Substitutions in a minibinder against an AsnC family transcriptional regulator

The target was an AsnC family transcriptional regulator from Flavobacteriaceae: MENLDNTDLQILKQLQQDSNISIKDLAAKLFLTATPVYERIKRLEREGYIMKYVALLDKKKLNRGMTVFCNVRLKEHAKNVGANFVKDIVALPEIIECYNIAGDYDFMLKILVADMASYQDFVMNKLSTIENIGNTQSVFVMGEIKHSTELSF

The starting binder was: GREKWEALRRVTRKFQELYSVFERWFFSKSEDREILERVLREVEKLEGEVLELIKEFYSRFEVTPNEEKYIEMILQMIAWILRVLRERRAQ

The predicted pose of the binder on its target:
């Protein structure tokens, strides 16, 4: 945070809560006029502190209410095997997060599907077709207690 | 409260144990008939254990519609697993 002042941090903090706020309203909250706030936002975007704007969707209302974490261990650990696995994983829209992890497993996947039947279909017809999967461990989420994209300042 | 959540967690953990036995066999691509028989027996044993935990849960607690739906999803998955294993054995 060497290149951010307190005003920059307050802008980021507010935009994380509601990026649909008008520049006028945001400026009023910061005791500034609109022009310097607009210029700061454009600089924050240009310098990559603000990557992009997206809507957060209600997974349950959109019939994506089932979360499964699936740990994967590959049969072989040669570099080309890992790269091919990653390529295949990235192509599957049900997989919304993929992490290369340390320990007994090589990757952790976060999978969103509608229900158990959808997960059965995903495993049978999509995941199982990916080469070099050695072992998997599916962890079924009972409930989502907290989910946040917010950074603390 | 906490006693109910812990009881439902025990059901979930036993189900996950059952699923992992099937999952390991499924991804192994094994065609060994003796391995299939061992997997089937273990899954049937774990099914019995899941059913006992569910029975205990219903006897101790008032079950909400969401909890009932969750338990039904577990039971449907176990039924599917057993169907897959039994159909493979018949082949």
């Amino acid at each position: 945070m060497e290149n951010l002042d307190n005003t920059d941090l307050q802008i980021l903090k507010q935009l994380q809560q509601d990026s649909n706020i008008s520049i006028k309203d945001l400026a009023a909250k910061l005791f500034l006029t609109a022009t310097p706030v607009y210029e700061r936002i454009k600089r924050l975007e240009r310098e990559g502190y603000i990557m992009k704007y997206v809507a957060l969707l209600d997974k349950k209302k959109l019939n994506r209410g089932m979360t499964v974490f699936c740990n994967v261990r590959l049969k072989e650990h040669a570099k080309n095997v890992g790269a091919n696995f990653v390529k295949d994983i990235v192509a599957l829209p049900e997989i919304i997060e993929c992490y290369n992890i340390a320990g007994d497993y090589d990757f952790m996947l976060k999978i969103l599907v509608a229900d158990m039947a959808s997960y059965q279909d995903f495993v049978m017809n999509k995941l199982s077709t990916i080469e070099n999967i050695g072992n998997t461990q599916s962890v079924f989420v009972m409930g989502e207690i907290k989910h946040s994209t917010e950074l603390s300042f | 409260g906490r006693e109910k959540w812990e009881a439902l967690r025990r059901v979930t953990r036993k189900f996950q144990e059952l699923y992992s036995v099937f999952e390991r066999w499924f991804f192994s691509k094994s065609e060994d008939r003796e391995i299939l028989e061992r997997v089937l027996r273990e899954v049937e044993k774990l099914e019995g254990e899941v059913l006992e935990l569910i029975k205990e849960f219903y006897s101790r607690f008032e079950v909400t519609p969401n909890e009932e739906k969750y338990i039904e999803m577990i039971l449907q998955m176990i039924a599917w697993i057993l169907r897959v294993l039994r159909e493979r054995r018949a082949q």

All structures and effects on binding described here were computed from models of the complex, not measured.

The first candidate combined Q16Y and F27A in the binder and was expected to hurt binding badly. Q16 had hydrogen-bonded to the backbone of target F140, while F27 lay against target V123, L127, S128, I133 and T136. Alanine could hardly cover that largely hydrophobic patch, but the complex could not be modelled reliably, so neither substitution could be singled out.

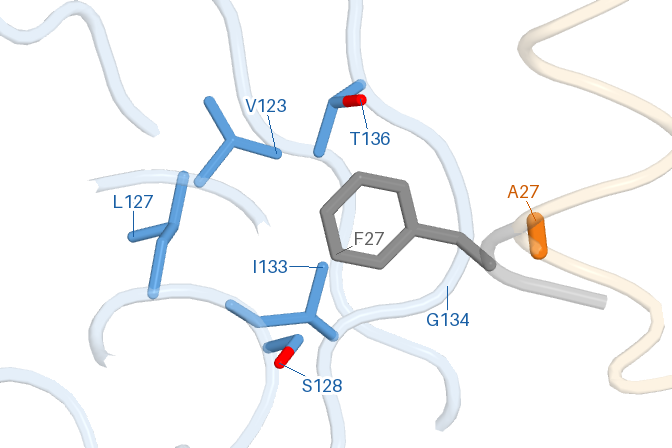
F27A near target V123, L127 and I133, with the old side chain gray, the new one orange and target residues blue. Dashes in these pictures mark polar contacts in a single prediction; the description keeps to bonds found in a majority of the models.

Pairing F27L with M73G made no real predicted difference. Leucine kept target S128, I133 and T136 but lost V123 and L127. Binder M73 had rested on target M66 and M116, whereas glycine only grazed M116. New contacts elsewhere, including binder Y19 with target Y119, may have compensated.

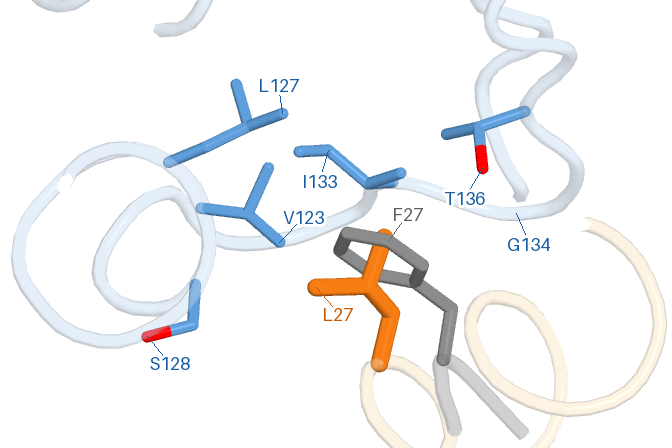
F27L beside target L127, S128, I133 and T136.

F26L with M73I also left expected binding about level. Leucine held target M124 and S128 without reaching V123, and isoleucine kept target M116 while trading M66 for F140. Both positions stayed hydrophobic, which probably made the swaps tolerable.

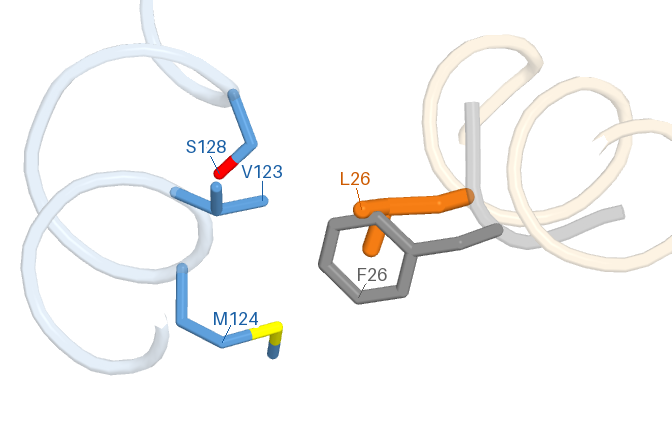
F26L with target V123, M124 and S128.

E23R was expected to hurt. The glutamate, on the binder's first helix, had hydrogen-bonded to T136 and S138 on a target strand, including the S138 backbone. Arginine retained only T136, suggesting that a long, positive hydrogen-bond donor suited this spot less well.

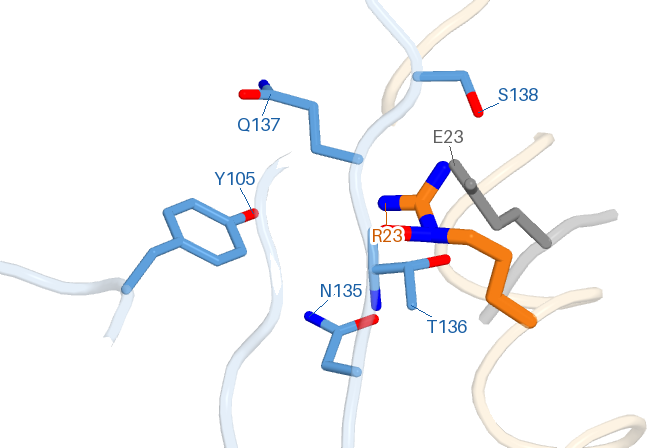
E23R alongside target T136, Q137 and S138.

Together, Q16V and M73V were predicted to hurt as well. A valine side chain cannot make Q16's hydrogen bond and has less reach than the methionine that met target M66 and M116. No trustworthy bound structure emerged to check either explanation.

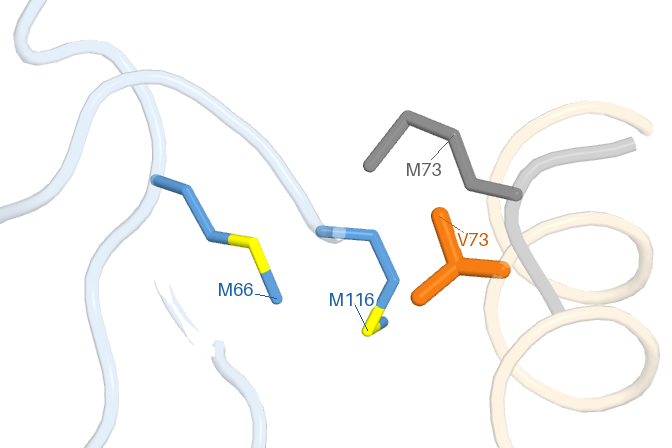
M73V near target M66 and M116.

Q16H was expected neither to help nor to hurt. The hydrogen bond from this position moved from the backbone of target F140 to that of S138, apparently an even trade amid other small rearrangements.

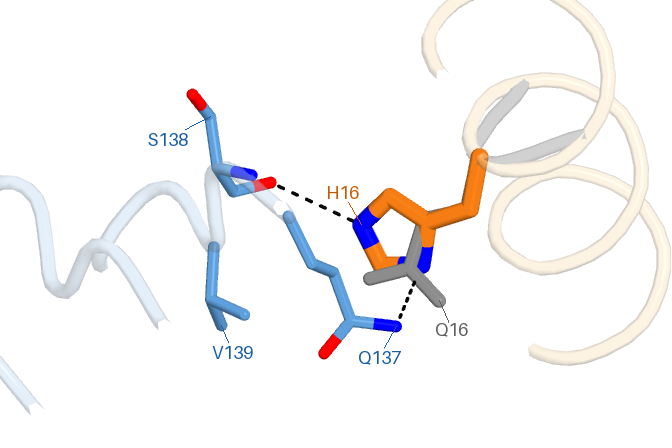
Q16H by target Q137, S138 and V139, with the old binder laid onto the new pose.

With R9Y, predicted binding again stayed much the same. This first-helix arginine had no lasting contact with the target, and tyrosine merely brushed target M142, probably too lightly to matter.

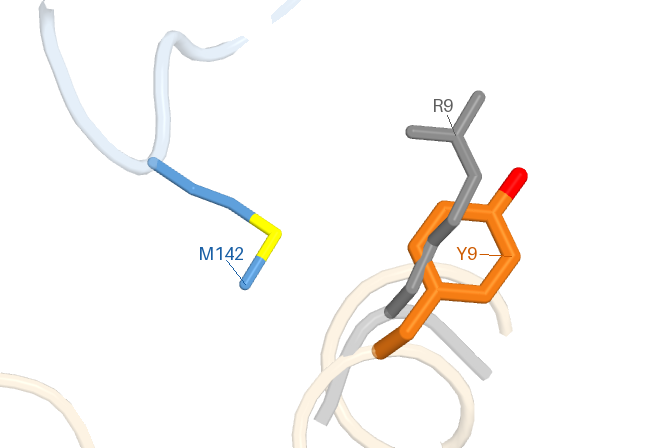
R9Y and target M142.

The combination of F15P and Y19W came out roughly neutral in the predictions. Proline gave up F15's contacts with target M116 and F140. Tryptophan kept Y19's contacts with target S138 and F140, added M116 and Y119, and hydrogen-bonded to S138. The larger ring may have offset the loss, despite proline's tendency to disturb helices. The start remained the best design so far.

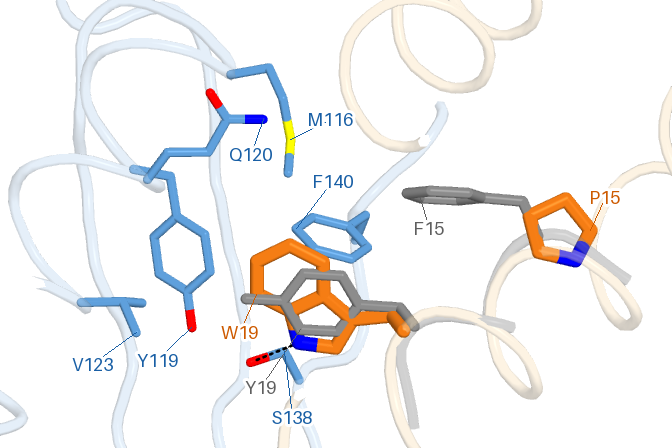
Y19W and F15P among target M116, Y119, S138 and F140.

Y19E with M73R was expected to help greatly. Where tyrosine had leaned on target S138 and F140, glutamate met Q137 and hydrogen-bonded to both the side chain and backbone of S138. On the third helix, arginine preserved methionine's contacts with target M66 and M116, added F140 and hydrogen-bonded to the V141 backbone. Its long stem and polar tip plausibly suited a hydrophobic surface bordered by exposed backbone. The binder also shifted, bringing its S20 and R24 to target N135. Neither substitution was tested alone, and both were carried forward.

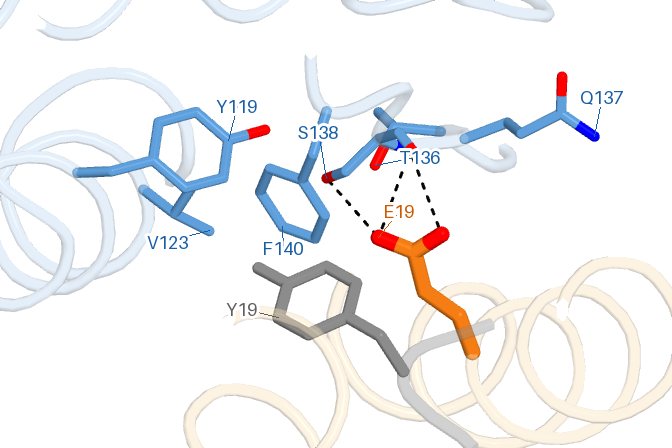
Y19E facing target Q137, S138 and F140.

On that new background, Y70L plus W80F was predicted to hurt. Leucine touched target F140 and M142 as tyrosine had, but phenylalanine kept only target Q120 and M124, losing V123. Smaller side chains on the third helix may have covered the surface less fully.

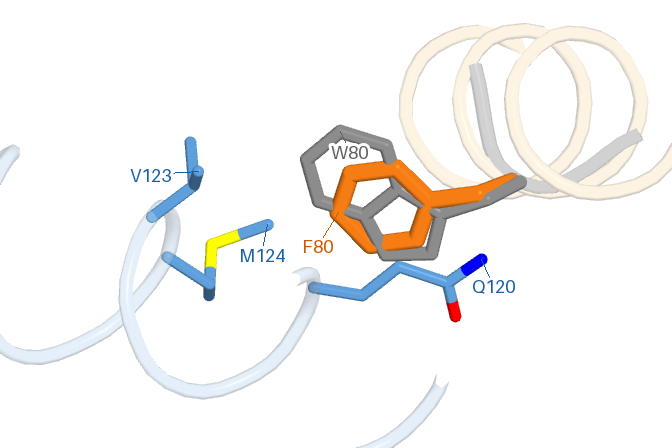
W80F next to target Q120, V123 and M124.

Q16H was tried again, now alongside E19 and R73, and was expected to help. In the shifted pose, glutamine simply rested against target Q137. Histidine kept that contact and hydrogen-bonded to Q137 and the S138 backbone. Earlier it had exchanged one bond for another, whereas here it added bonds, which may explain the difference. It joined the best design so far.

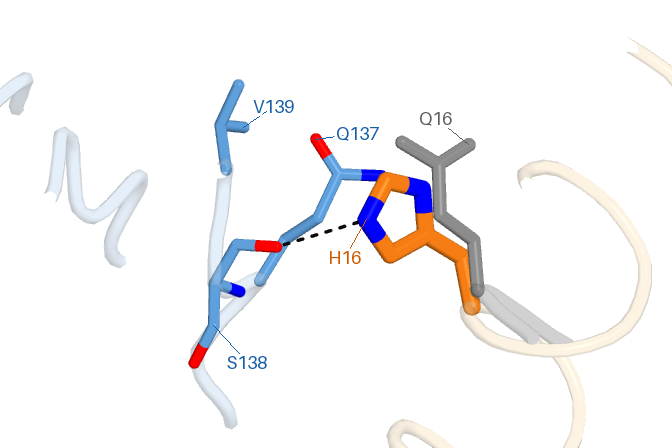
Q16H with target Q137, S138 and V139.

The predictions had F15N with F26W hurting severely. Asparagine lost F15's contact with target F140, while tryptophan met the same target residues as F26, M124 and S128. That pointed toward the missing ring at position 15, although this pair could not separate the effects.

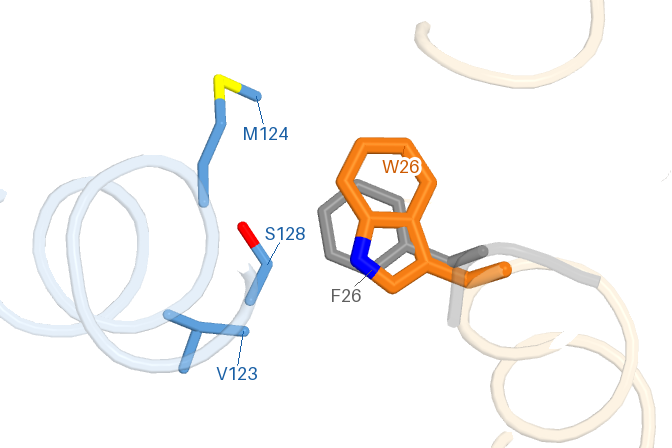
F26W beside target V123, M124 and S128.

F15G alone was also expected to hurt a great deal. Contact with target F140 vanished, and binder M77 lost target Y119. Both lost aromatic packing and glycine's flexibility could have contributed. The earlier tolerance of proline here might have depended on the accompanying W19 or on the older pose.

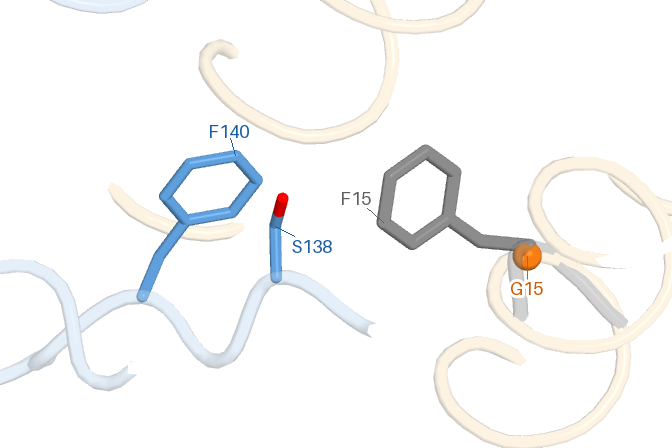
F15G near target S138 and F140.

A candidate carrying L8Y and E67L was predicted to hurt. Both positions touched target M142 before and after, so the contacts did not explain the result.

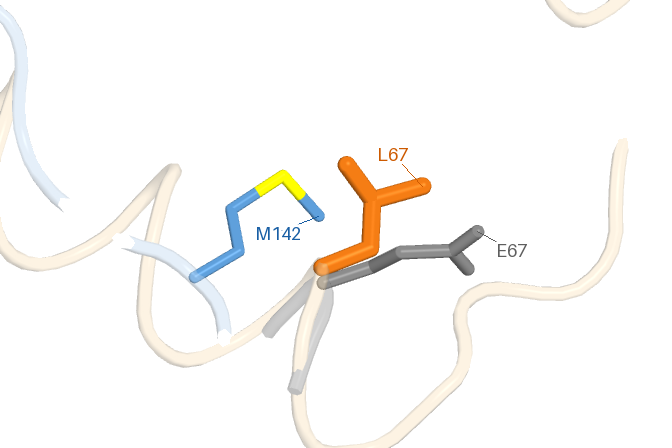
E67L and target M142.

Combining F26I with F27N was likewise expected to hurt. Isoleucine retained target M124 but lost S128. Asparagine kept only target I133, giving up L127, S128, T136 and a bond from the binder backbone to target K75. A small polar side chain probably covered this patch poorly.

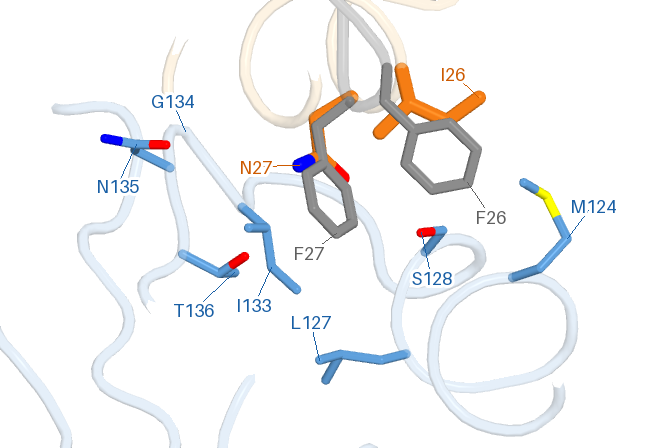
F27N and F26I among target M124, L127, S128 and I133.

E23Q together with N66M was expected to help. Glutamine kept a hydrogen bond to target T136, though it lost glutamate's bond to that residue's backbone and its packing against N135 and T136. At binder position 66, methionine settled against target M142, which asparagine had only skimmed, and binder S20 regained a bond to target N135. The added hydrophobic contact was a plausible source of the gain, but the substitutions were not separated. Both entered the best design so far.

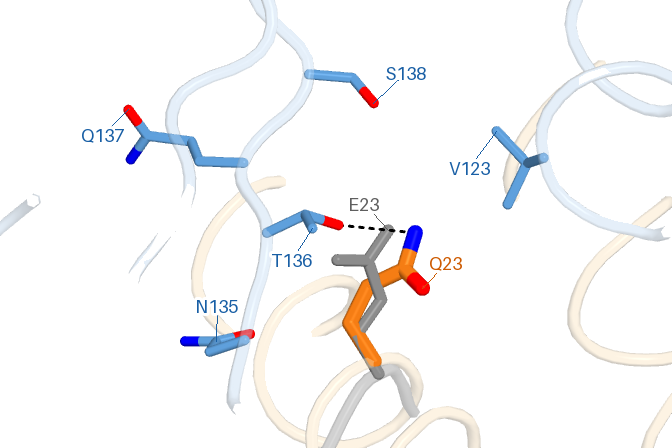
E23Q alongside target N135, T136 and Q137.

W80L, in turn, was predicted to hurt. Tryptophan had spanned Q120, V123 and M124 on the target helix, while leucine reached only Q120. As with phenylalanine earlier, the replacement seemed too small to do the indole ring's job.

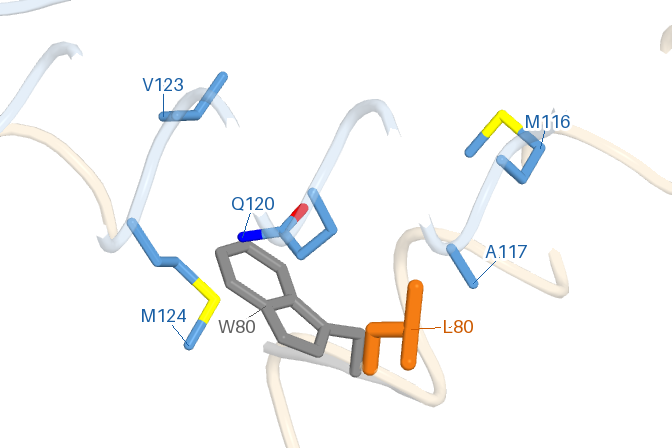
W80L facing target Q120, V123 and M124.

For F15M with F27Q, the expectation was again that they would hurt. Methionine preserved the contact with target F140. Glutamine kept target I133, added G134 and bonded through its backbone to target K75, but lost L127 and T136. The new contacts apparently did not make up for removing two aromatic rings.

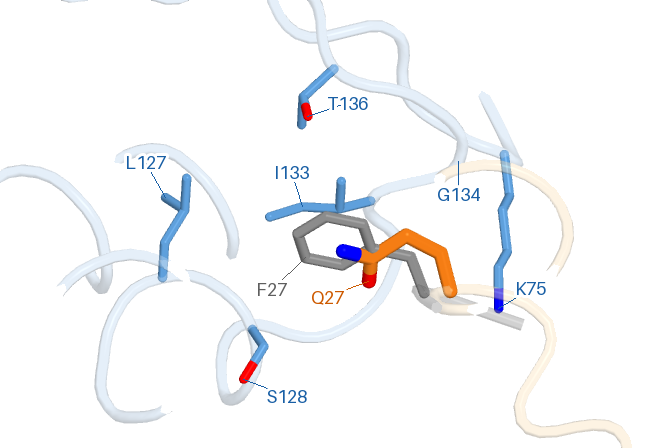
F27Q near target K75, L127, I133 and G134.

The best design overall carried Q16H, Y19E, E23Q, N66M and M73R, and was predicted to bind far better than the start, with a confidently modelled interface: GREKWEALRRVTRKFHELESVFQRWFFSKSEDREILERVLREVEKLEGEVLELIKEFYSRFEVTPMEEKYIERILQMIAWILRVLRERRAQ

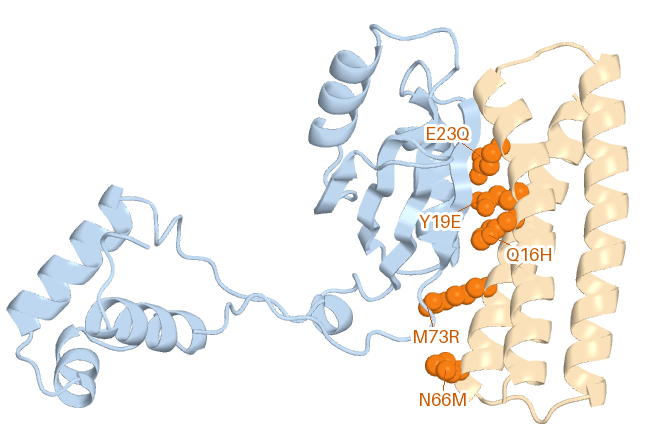
The whole final complex, with the target pale blue, the binder pale orange and side chains that differ from the start as orange spheres.

The predictions favored a binder with polar side chains along the target strand from N135 to S138: histidine at binder position 16, glutamate at 19, serine at 20 and glutamine or glutamate at 23. Around these, they favored large hydrophobic residues, with binder F15 on target F140, F26 and W80 around target M124, and F27 on target L127 and I133. Binder M66 and Y70 covered target M142, and binder R73 supplied both packing and a hydrogen bond to the target V141 backbone.

Leucine was tolerated at binder positions 26 and 27 in early paired candidates. The predictions disfavored arginine at 23, glycine at 15 and a smaller side chain at 80, along with combinations that put asparagine at 15 or a tiny or polar residue at 27. They favored histidine at 16 only once E19 and R73 were in place, so a neutral substitution could be worth another try after the pose has moved.